# Mutations in a minibinder against ribosomal protein bL21

The target is large ribosomal subunit protein bL21 from the Patescibacteria group.

Target sequence: MAFAIIETGGKQYRVKEGDSITIEKLAGDAKEGDAVTFDKVLVLDDGKETKIGTPYLDGVKIEAVFQKTGKGKKVTVIRFRAKSRYHKKKGHRQPYSKVSISKVA

Starting binder sequence: QRRLRPLKLNIFLIRDEEGEYYRVNALVEYDGRRYFAFIRITLREDGRARISRNLIPFDSFDQRHYETEEELTPEDITYEKILELILEAYEQ

Here is the predicted structure of the unmutated complex.
Amino acid sequence: MAFAIIETGGKQYRVKEGDSITIEKLAGDAKEGDAVTFDKVLVLDDGKETKIGTPYLDGVKIEAVFQKTGKGKKVTVIRFRAKSRYHKKKGHRQPYSKVSISKVA
Amino acid sequence: QRRLRPLKLNIFLIRDEEGEYYRVNALVEYDGRRYFAFIRITLREDGRARISRNLIPFDSFDQRHYETEEELTPEDITYEKILELILEAYEQ
């Protein structure tokens, strides 16, 4: 069955039609049901041929539907200062977006 | 000794709004299985490089991310070095 590898938010994801994936938070104020198009496609495999971008495949887009935005688990950030060994803790949850892949190729 | 076989491997030098960096798009075979490998190497003026590596199996959903920093110059960026970087990421 066909699959693609997309790049979004500096990360790469292997996807096929019908997948639900969690990715780096998309910009803007997307709402559930909004159309999302990924145009940085690194690989497209149609079951017969594997195409690999140089670095991206021209004219290939992957269509998806926005599901939600959320935040991941809390992450503690620790910083040190020289001499005093002072550090500063700051709670942080990594934002993410969840999308459903509606069409590959 | 070498279990890693490149099937396709391209190295790109990219200059854009983020600056200058190397990018690798590869399809490799390791221990009878195929993987896509995507690498980004950002060289800094102090002689160190930030290296981001992502290995994605051809036929499964498991993937491996590996980010490191090491001393690396433009002259060090060869196909052999890239293969070493891919193998290191797999073995983590």

All structures and binding outcomes described here come from computation, and none has been measured.

## K8Y/R23Q/F38Y

The first design mutates three binder strands. Beforehand, K8 grazes target I52, R23 forms a salt bridge with target E7, and F38 rests against target I5, Q12 and L42. The predicted effect of K8Y/R23Q/F38Y is stronger binding, and this becomes the working design.

Y8 packs against target I52, Q23 hydrogen-bonds to target Y56, and Y38 hydrogen-bonds to target E7, whose salt bridge passes to binder R40. Giving that carboxylate two partners may help, although no single mutation can be credited.

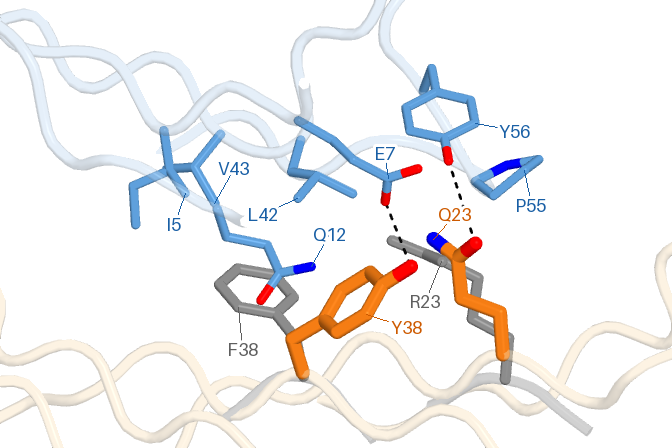
F38Y and R23Q near target E7, Q12, L42 and Y56, with old side chains gray, new ones orange and target residues blue. The close-ups each come from a single predicted structure, whose polar contacts are dashed; the discussion ignores those that don't recur across predictions.

## Y8P/N10E/F58I

Binder Y8 lies against target I52, and N10 brushes target T54. F58 contacts target F3 and T50 and makes a backbone hydrogen bond with target R14. For the Y8P/N10E/F58I variant, predicted binding strength shrinks sharply, and the mutations are dropped.

No reliable pose emerges. Proline lacks an amide hydrogen and may disrupt the binder's first strand.

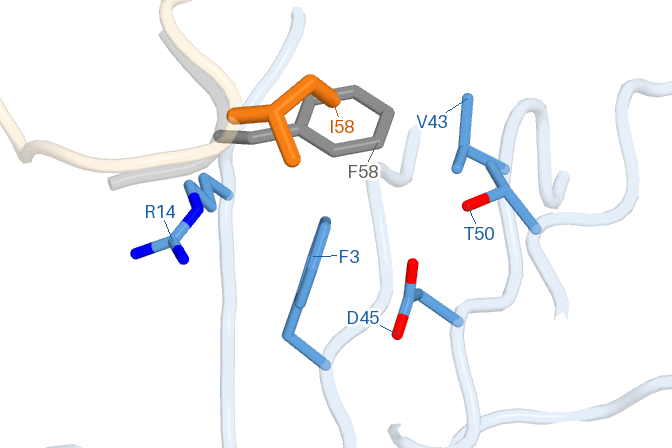
F58I with target F3, R14 and T50.

## F12M/L27Y/E69L

Binder F12 covers target T54 and P55, L27 meets target I52, and E69 has no stable contact. The computed result for F12M/L27Y/E69L is much weaker binding, so the working design stands.

M12 and Y27 keep their predecessors' partners, and Y27 adds target T50, but binder Q23 loses its hydrogen bond to target Y56. These modest changes do not readily explain so large a loss.

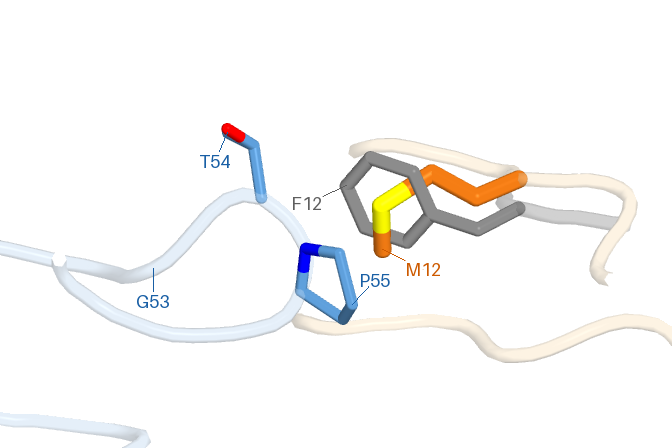
F12M beside target G53, T54 and P55.

## F12S/N25I/P57I

Binder F12 sits on a target loop, where N25 hydrogen-bonds to the backbone of target G53 and P55. Binder P57 just reaches target R14. The binder bearing F12S/N25I/P57I is predicted to stick far worse than the working design and is set aside.

It cannot be placed with confidence. Serine offers little packing surface and the isoleucine side chain cannot hydrogen-bond, so the grip on the loop probably suffers twice.

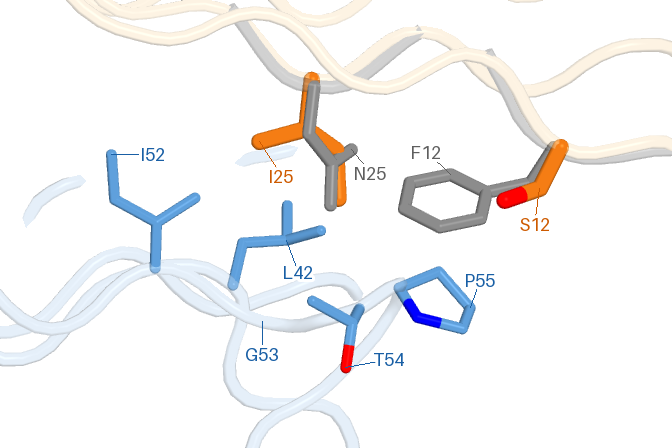
N25I and F12S near target G53, T54 and P55, with the variant laid onto the earlier design's pose.

## F12L/Y38F/F58K

Three binder aromatics change: F12 on target T54 and P55, Y38 on target E7, Q12 and L42, and F58 on target F3 and T50. Against the working design, the predicted outcome for F12L/Y38F/F58K is a large loss, and nothing is kept.

L12 retains the loop contacts, F38 cannot hydrogen-bond to target E7, and K58 trades packing for a salt bridge with target D45. The binder shifts, parting Q23 from target Y56 and L27 from target I52. The new charge pair apparently fails to compensate.

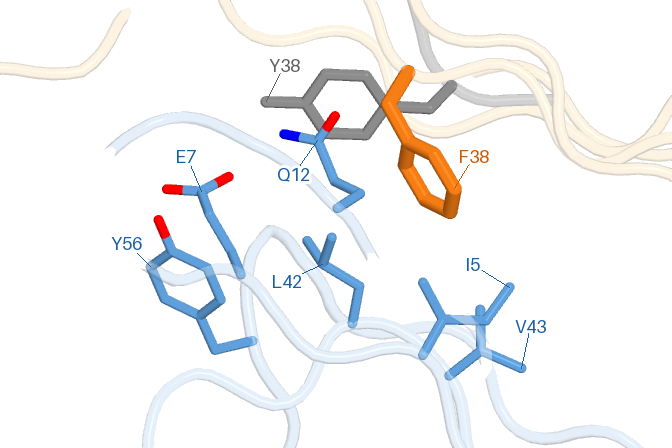
Y38F among target I5, E7, Q12, L42 and V43.

## Y38F/R48M/N54H/F58W

Binder Y38 and N54 hydrogen-bond to target E7 and Q12, respectively. F58 leans on target F3 and T50, while R48 has no steady partner. The expected effect of Y38F/R48M/N54H/F58W is that binding gets much weaker, leaving the working design in place.

H54 still bonds to target Q12, but F38 loses target E7 and W58 loses target F3. The pose moves, and binder Q23 releases target Y56. These losses may add up.

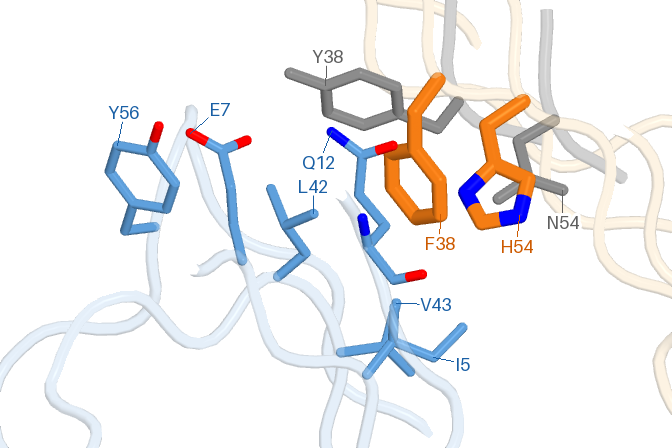
Y38F and N54H with target I5, E7 and Q12.

## Q23R/Y38F/R40K/F58K

Binder Q23 bonds to target Y56, Y38 and R40 share target E7, and F58 touches target F3 and T50. For the Q23R/Y38F/R40K/F58K variant, modelled binding strength shrinks, and it is not adopted.

R23 regains its original salt bridge with target E7, but neither F38 nor K40 engages that residue. K58 pairs with target D45. A lone arginine may be an incomplete substitute for the earlier polar network.

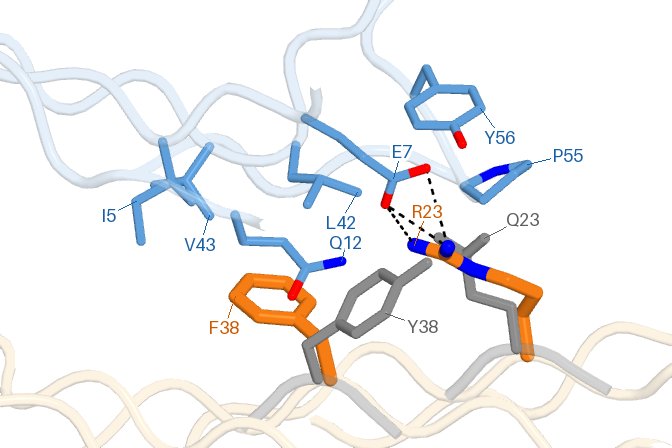
Y38F and Q23R around target E7, L42 and Y56.

## N10Q/I14W/R48Y

Binder N10 and I14 only skim target T54 and P55, respectively, and R48 makes no lasting contact. Computation gives much weaker binding for N10Q/I14W/R48Y, and the mutations are discarded.

W14 packs against target P55, while Q10 and Y48 find no stable partner. Tryptophan may be too bulky here, but the contacts leave the loss unexplained.

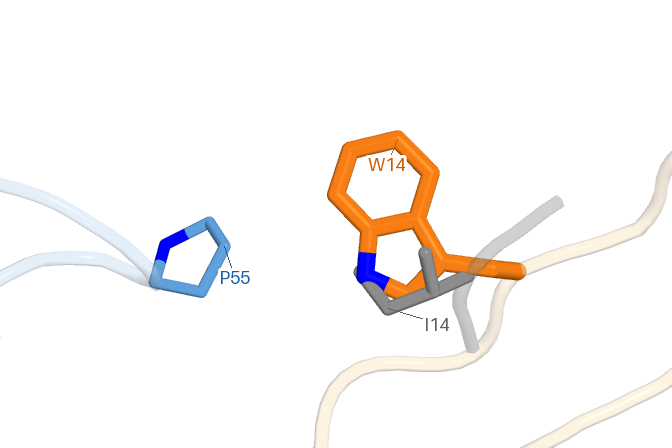
I14W beside target P55.

## Y38R/R50I/D59N

Of these binder residues, only Y38 steadily engages the target, at E7, Q12 and L42. The binder bearing Y38R/R50I/D59N is expected to stick less well than the working design, which is retained.

R38 forms a salt bridge with target E7 and touches target Q12, but leaves target L42. I50 and N59 add no steady contacts. Position 38 seems to benefit from a ring that also covers nonpolar surface.

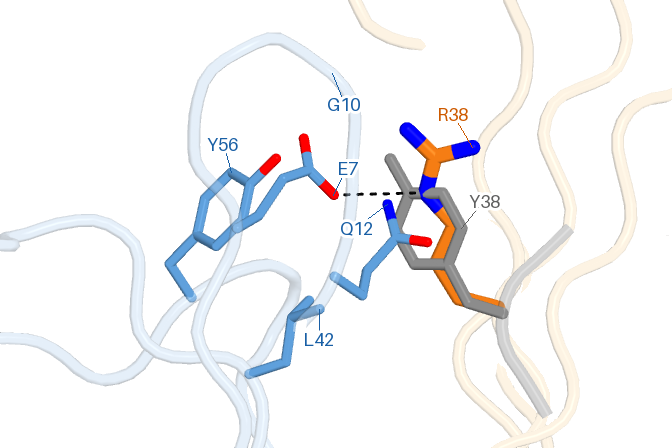
Y38R with target E7, Q12 and L42.

## F36M/Y38A/R48Q

Binder F36 covers target I5, L42 and V43, next to Y38 on target E7, Q12 and L42. R48 has no regular partner. Relative to the working design, the computed outcome for F36M/Y38A/R48Q is a heavy loss, and the design is dropped.

No dependable pose is found. Removing two neighboring rings from one strand probably strips away much of the hydrophobic contact.

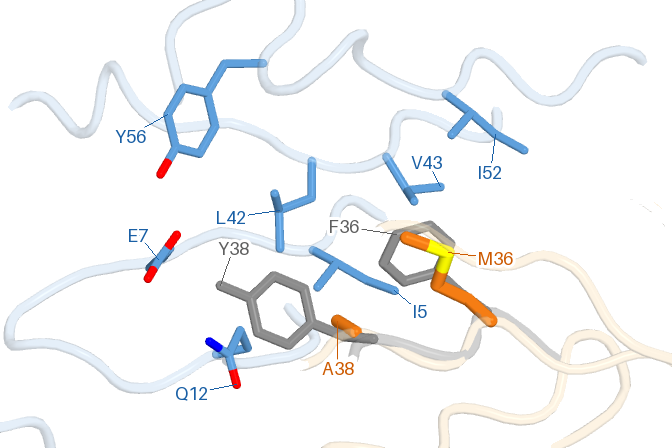
F36M and Y38A with target I5, E7, L42 and V43.

## I14M/I39V/P57S/F58M

Binder I14 and P57 lightly touch target P55 and R14, respectively, and I39 has no steady contact. F58 packs against target F3 and T50, with a backbone hydrogen bond to target R14. The predicted effect of I14M/I39V/P57S/F58M is that binding gets stronger, and all four mutations join the working design.

M14 now rests on target P55, while V39 and S57 add no contacts. M58 keeps only target F3. Flexible, nonpolar methionines may fit these two sites better, though their separate contributions are unknown.

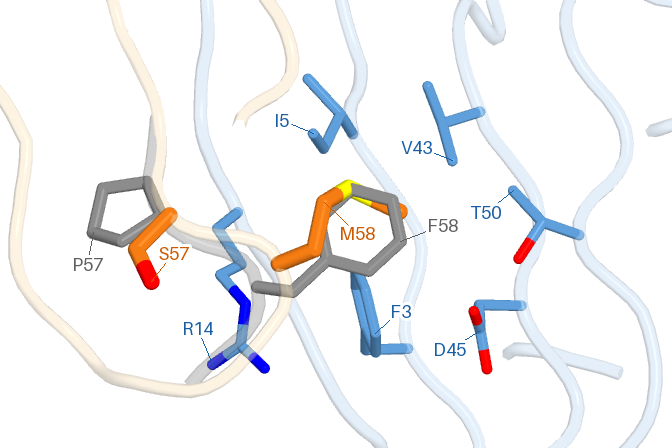
F58M and P57S near target F3, R14 and T50.

## Y8W/L27Y/R40Y

Binder Y8 and L27 both contact target I52, and R40 pairs with target E7. For the Y8W/L27Y/R40Y variant, computed binding strength falls steeply, so none of these is carried forward.

In a shifted pose, W8 keeps target I52 but Y27 does not. Y40 hydrogen-bonds to target E7 and Q12, while binder Y38 and N25 lose their bonds to target E7 and G53, respectively. Larger rings may displace the binder, and neutral tyrosine cannot restore the salt bridge.

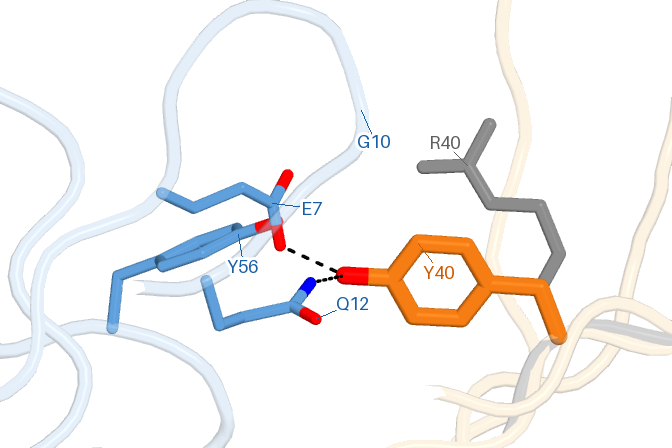
R40Y near target E7 and Q12, with the old binder laid onto the new pose.

## R34W/M58S/F61Y

Binder M58 sits against target F3, whereas R34 grazes target D45 and T50, and F61 grazes target R14. Much weaker binding is computed for R34W/M58S/F61Y, and the working design is unchanged.

W34 has no stable contact, S58 makes only a backbone hydrogen bond with target R14, and Y61 reaches target K16 and D19. The binder moves, and its N25 loses both bonds to the target loop. The new contacts plausibly come at the expense of that anchor.

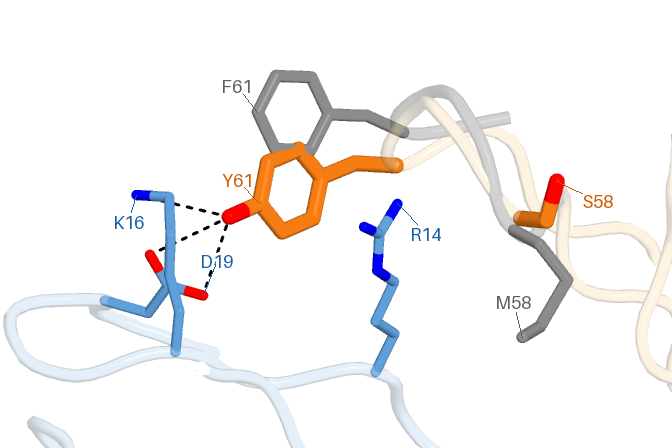
M58S and F61Y near target R14, K16 and D19, with the old binder laid onto the new pose.

## M14I/Q23R/S57D/Y79I

Binder M14 and Q23 hold target P55 and Y56, respectively. S57 brushes target R14, and Y79, in the helix, has no steady contact. The binder bearing M14I/Q23R/S57D/Y79I is predicted to stick far worse than the working design and is not kept.

Its pose is uncertain, so contacts offer no explanation. I14 and R23 both occur in the starting binder, suggesting that the other mutations or the combination may be responsible.

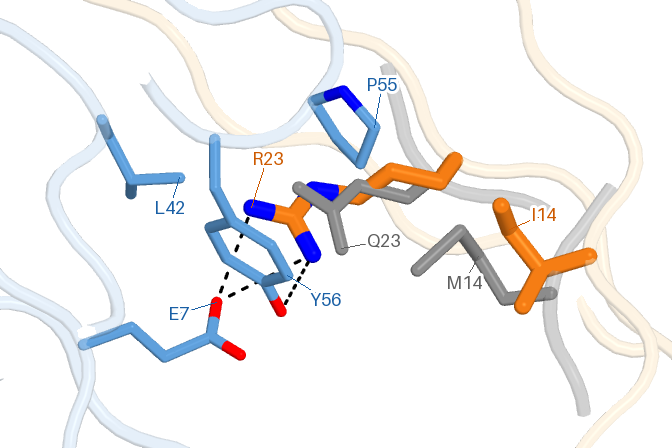
Q23R and M14I with target E7, P55 and Y56.

## F12L/Y38F/S60T

Binder F12 lies over target T54 and P55, Y38 hydrogen-bonds to target E7, and S60 skims target R14. Compared with the working design, the predicted outcome for F12L/Y38F/S60T is roughly a wash, and the mutations are not adopted.

L12 and F38 preserve the packing, the hydrogen bond to target E7 disappears, and T60 gains a backbone hydrogen bond with target R14. Neither the ring at position 12 nor the hydroxyl at 38 appears essential here. The earlier loss with F12L/Y38F/F58K may therefore reflect K58 or the different background, unless T60 compensates in this design.

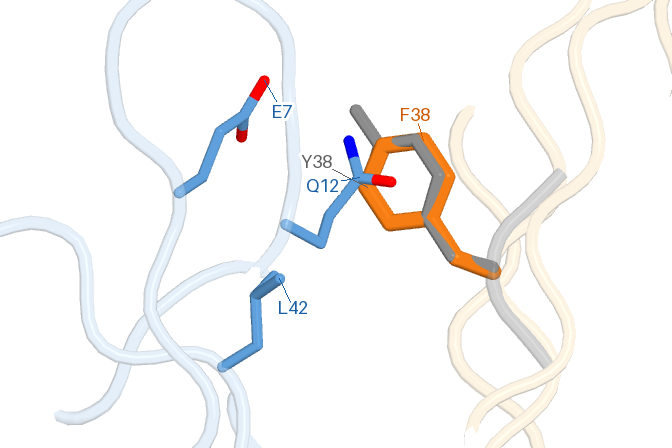
Y38F against target E7, Q12 and L42.

## Q23L/Y38N/I56D/M58R

Binder Q23 and Y38 bond to target Y56 and E7, respectively. I56 contacts target I5 and R14, and M58 contacts target F3. The modelled effect of Q23L/Y38N/I56D/M58R is far weaker binding, and the design is set aside.

The pose changes, with L23 against target P55 and Y56, and N38 touching only target L42. D56 and R58 form salt bridges with target R14 and D45, respectively, but give up target I5 and F3. Charge pairs, which are costly to desolvate, seem a poor exchange for this packing.

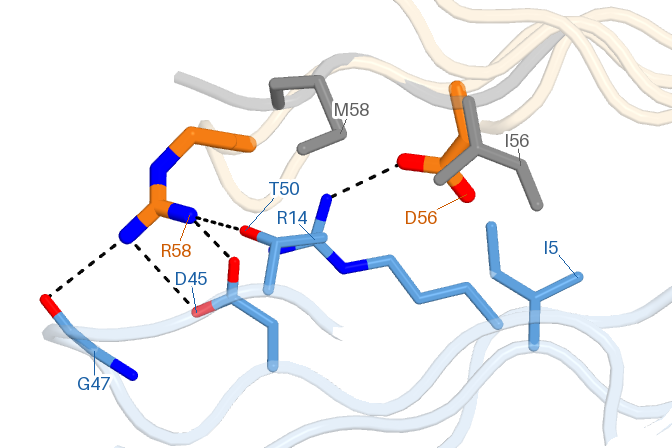
M58R and I56D near target I5, R14, D45 and T50, with the old binder laid onto the new pose.

## F12Y/Q23K/S57Q/M58Y

Binder F12 and Q23 engage the target loop from T54 to Y56, S57 just reaches target R14, and M58 meets target F3. For the F12Y/Q23K/S57Q/M58Y variant, predicted binding strength drops greatly, and the working design stays.

Y12 and Q57 keep similar contacts. K23 pairs with target E7 and packs on the loop without a hydrogen bond, while Y58 exchanges target F3 for hydrogen bonds to target R14, D45 and T50. Binder N25, L27 and F36 lose target G53, I52 and L42, respectively, which may outweigh the added polar contacts.

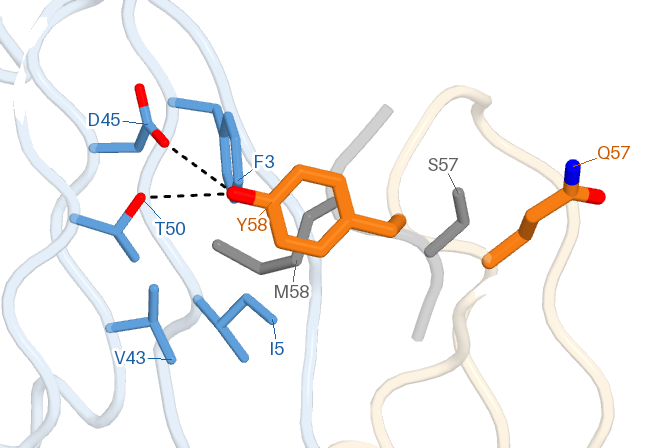
M58Y and S57Q with target F3, D45 and T50.

## The final design and what the target favors

The best design overall carries K8Y/I14M/R23Q/F38Y/I39V/P57S/F58M. It is predicted to bind far better than the starting binder, through a confidently modelled interface.

Final sequence: QRRLRPLYLNIFLMRDEEGEYYQVNALVEYDGRRYFAYVRITLREDGRARISRNLISMDSFDQRHYETEEELTPEDITYEKILELILEAYEQ

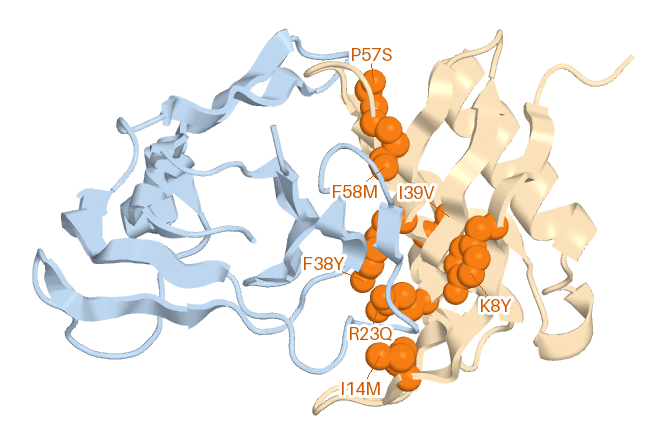
The whole final complex, with the target pale blue, the binder pale orange and side chains that differ from the start as orange spheres.

Because every design changes several residues, the preferences at single positions are inferences. The predictions favor nonpolar cover for the target's strands: binder F36 on target I5, L42 and V43, binder I56 on target I5 and R14, binder Y8 and L27 on target I52, and binder M58 on target F3. Binder position 38 is best served by an aromatic ring, either tyrosine or, in a suitable background, phenylalanine. Over target P55, the predictions favor phenylalanine or possibly leucine at binder position 12, and methionine at 14.

They also favor a few well-placed polar groups: binder N25 on the target loop's backbone, Q23 on target Y56, N54 on target Q12, and R40 paired with target E7.

The predictions argue against proline in the first strand, tyrosine at binder position 27, and small or charged replacements for the packing residues at 12, 38, 56 and 58. Above all, they disfavor new salt bridges or hydrogen bonds that come at the cost of hydrophobic packing or the hold on the target loop.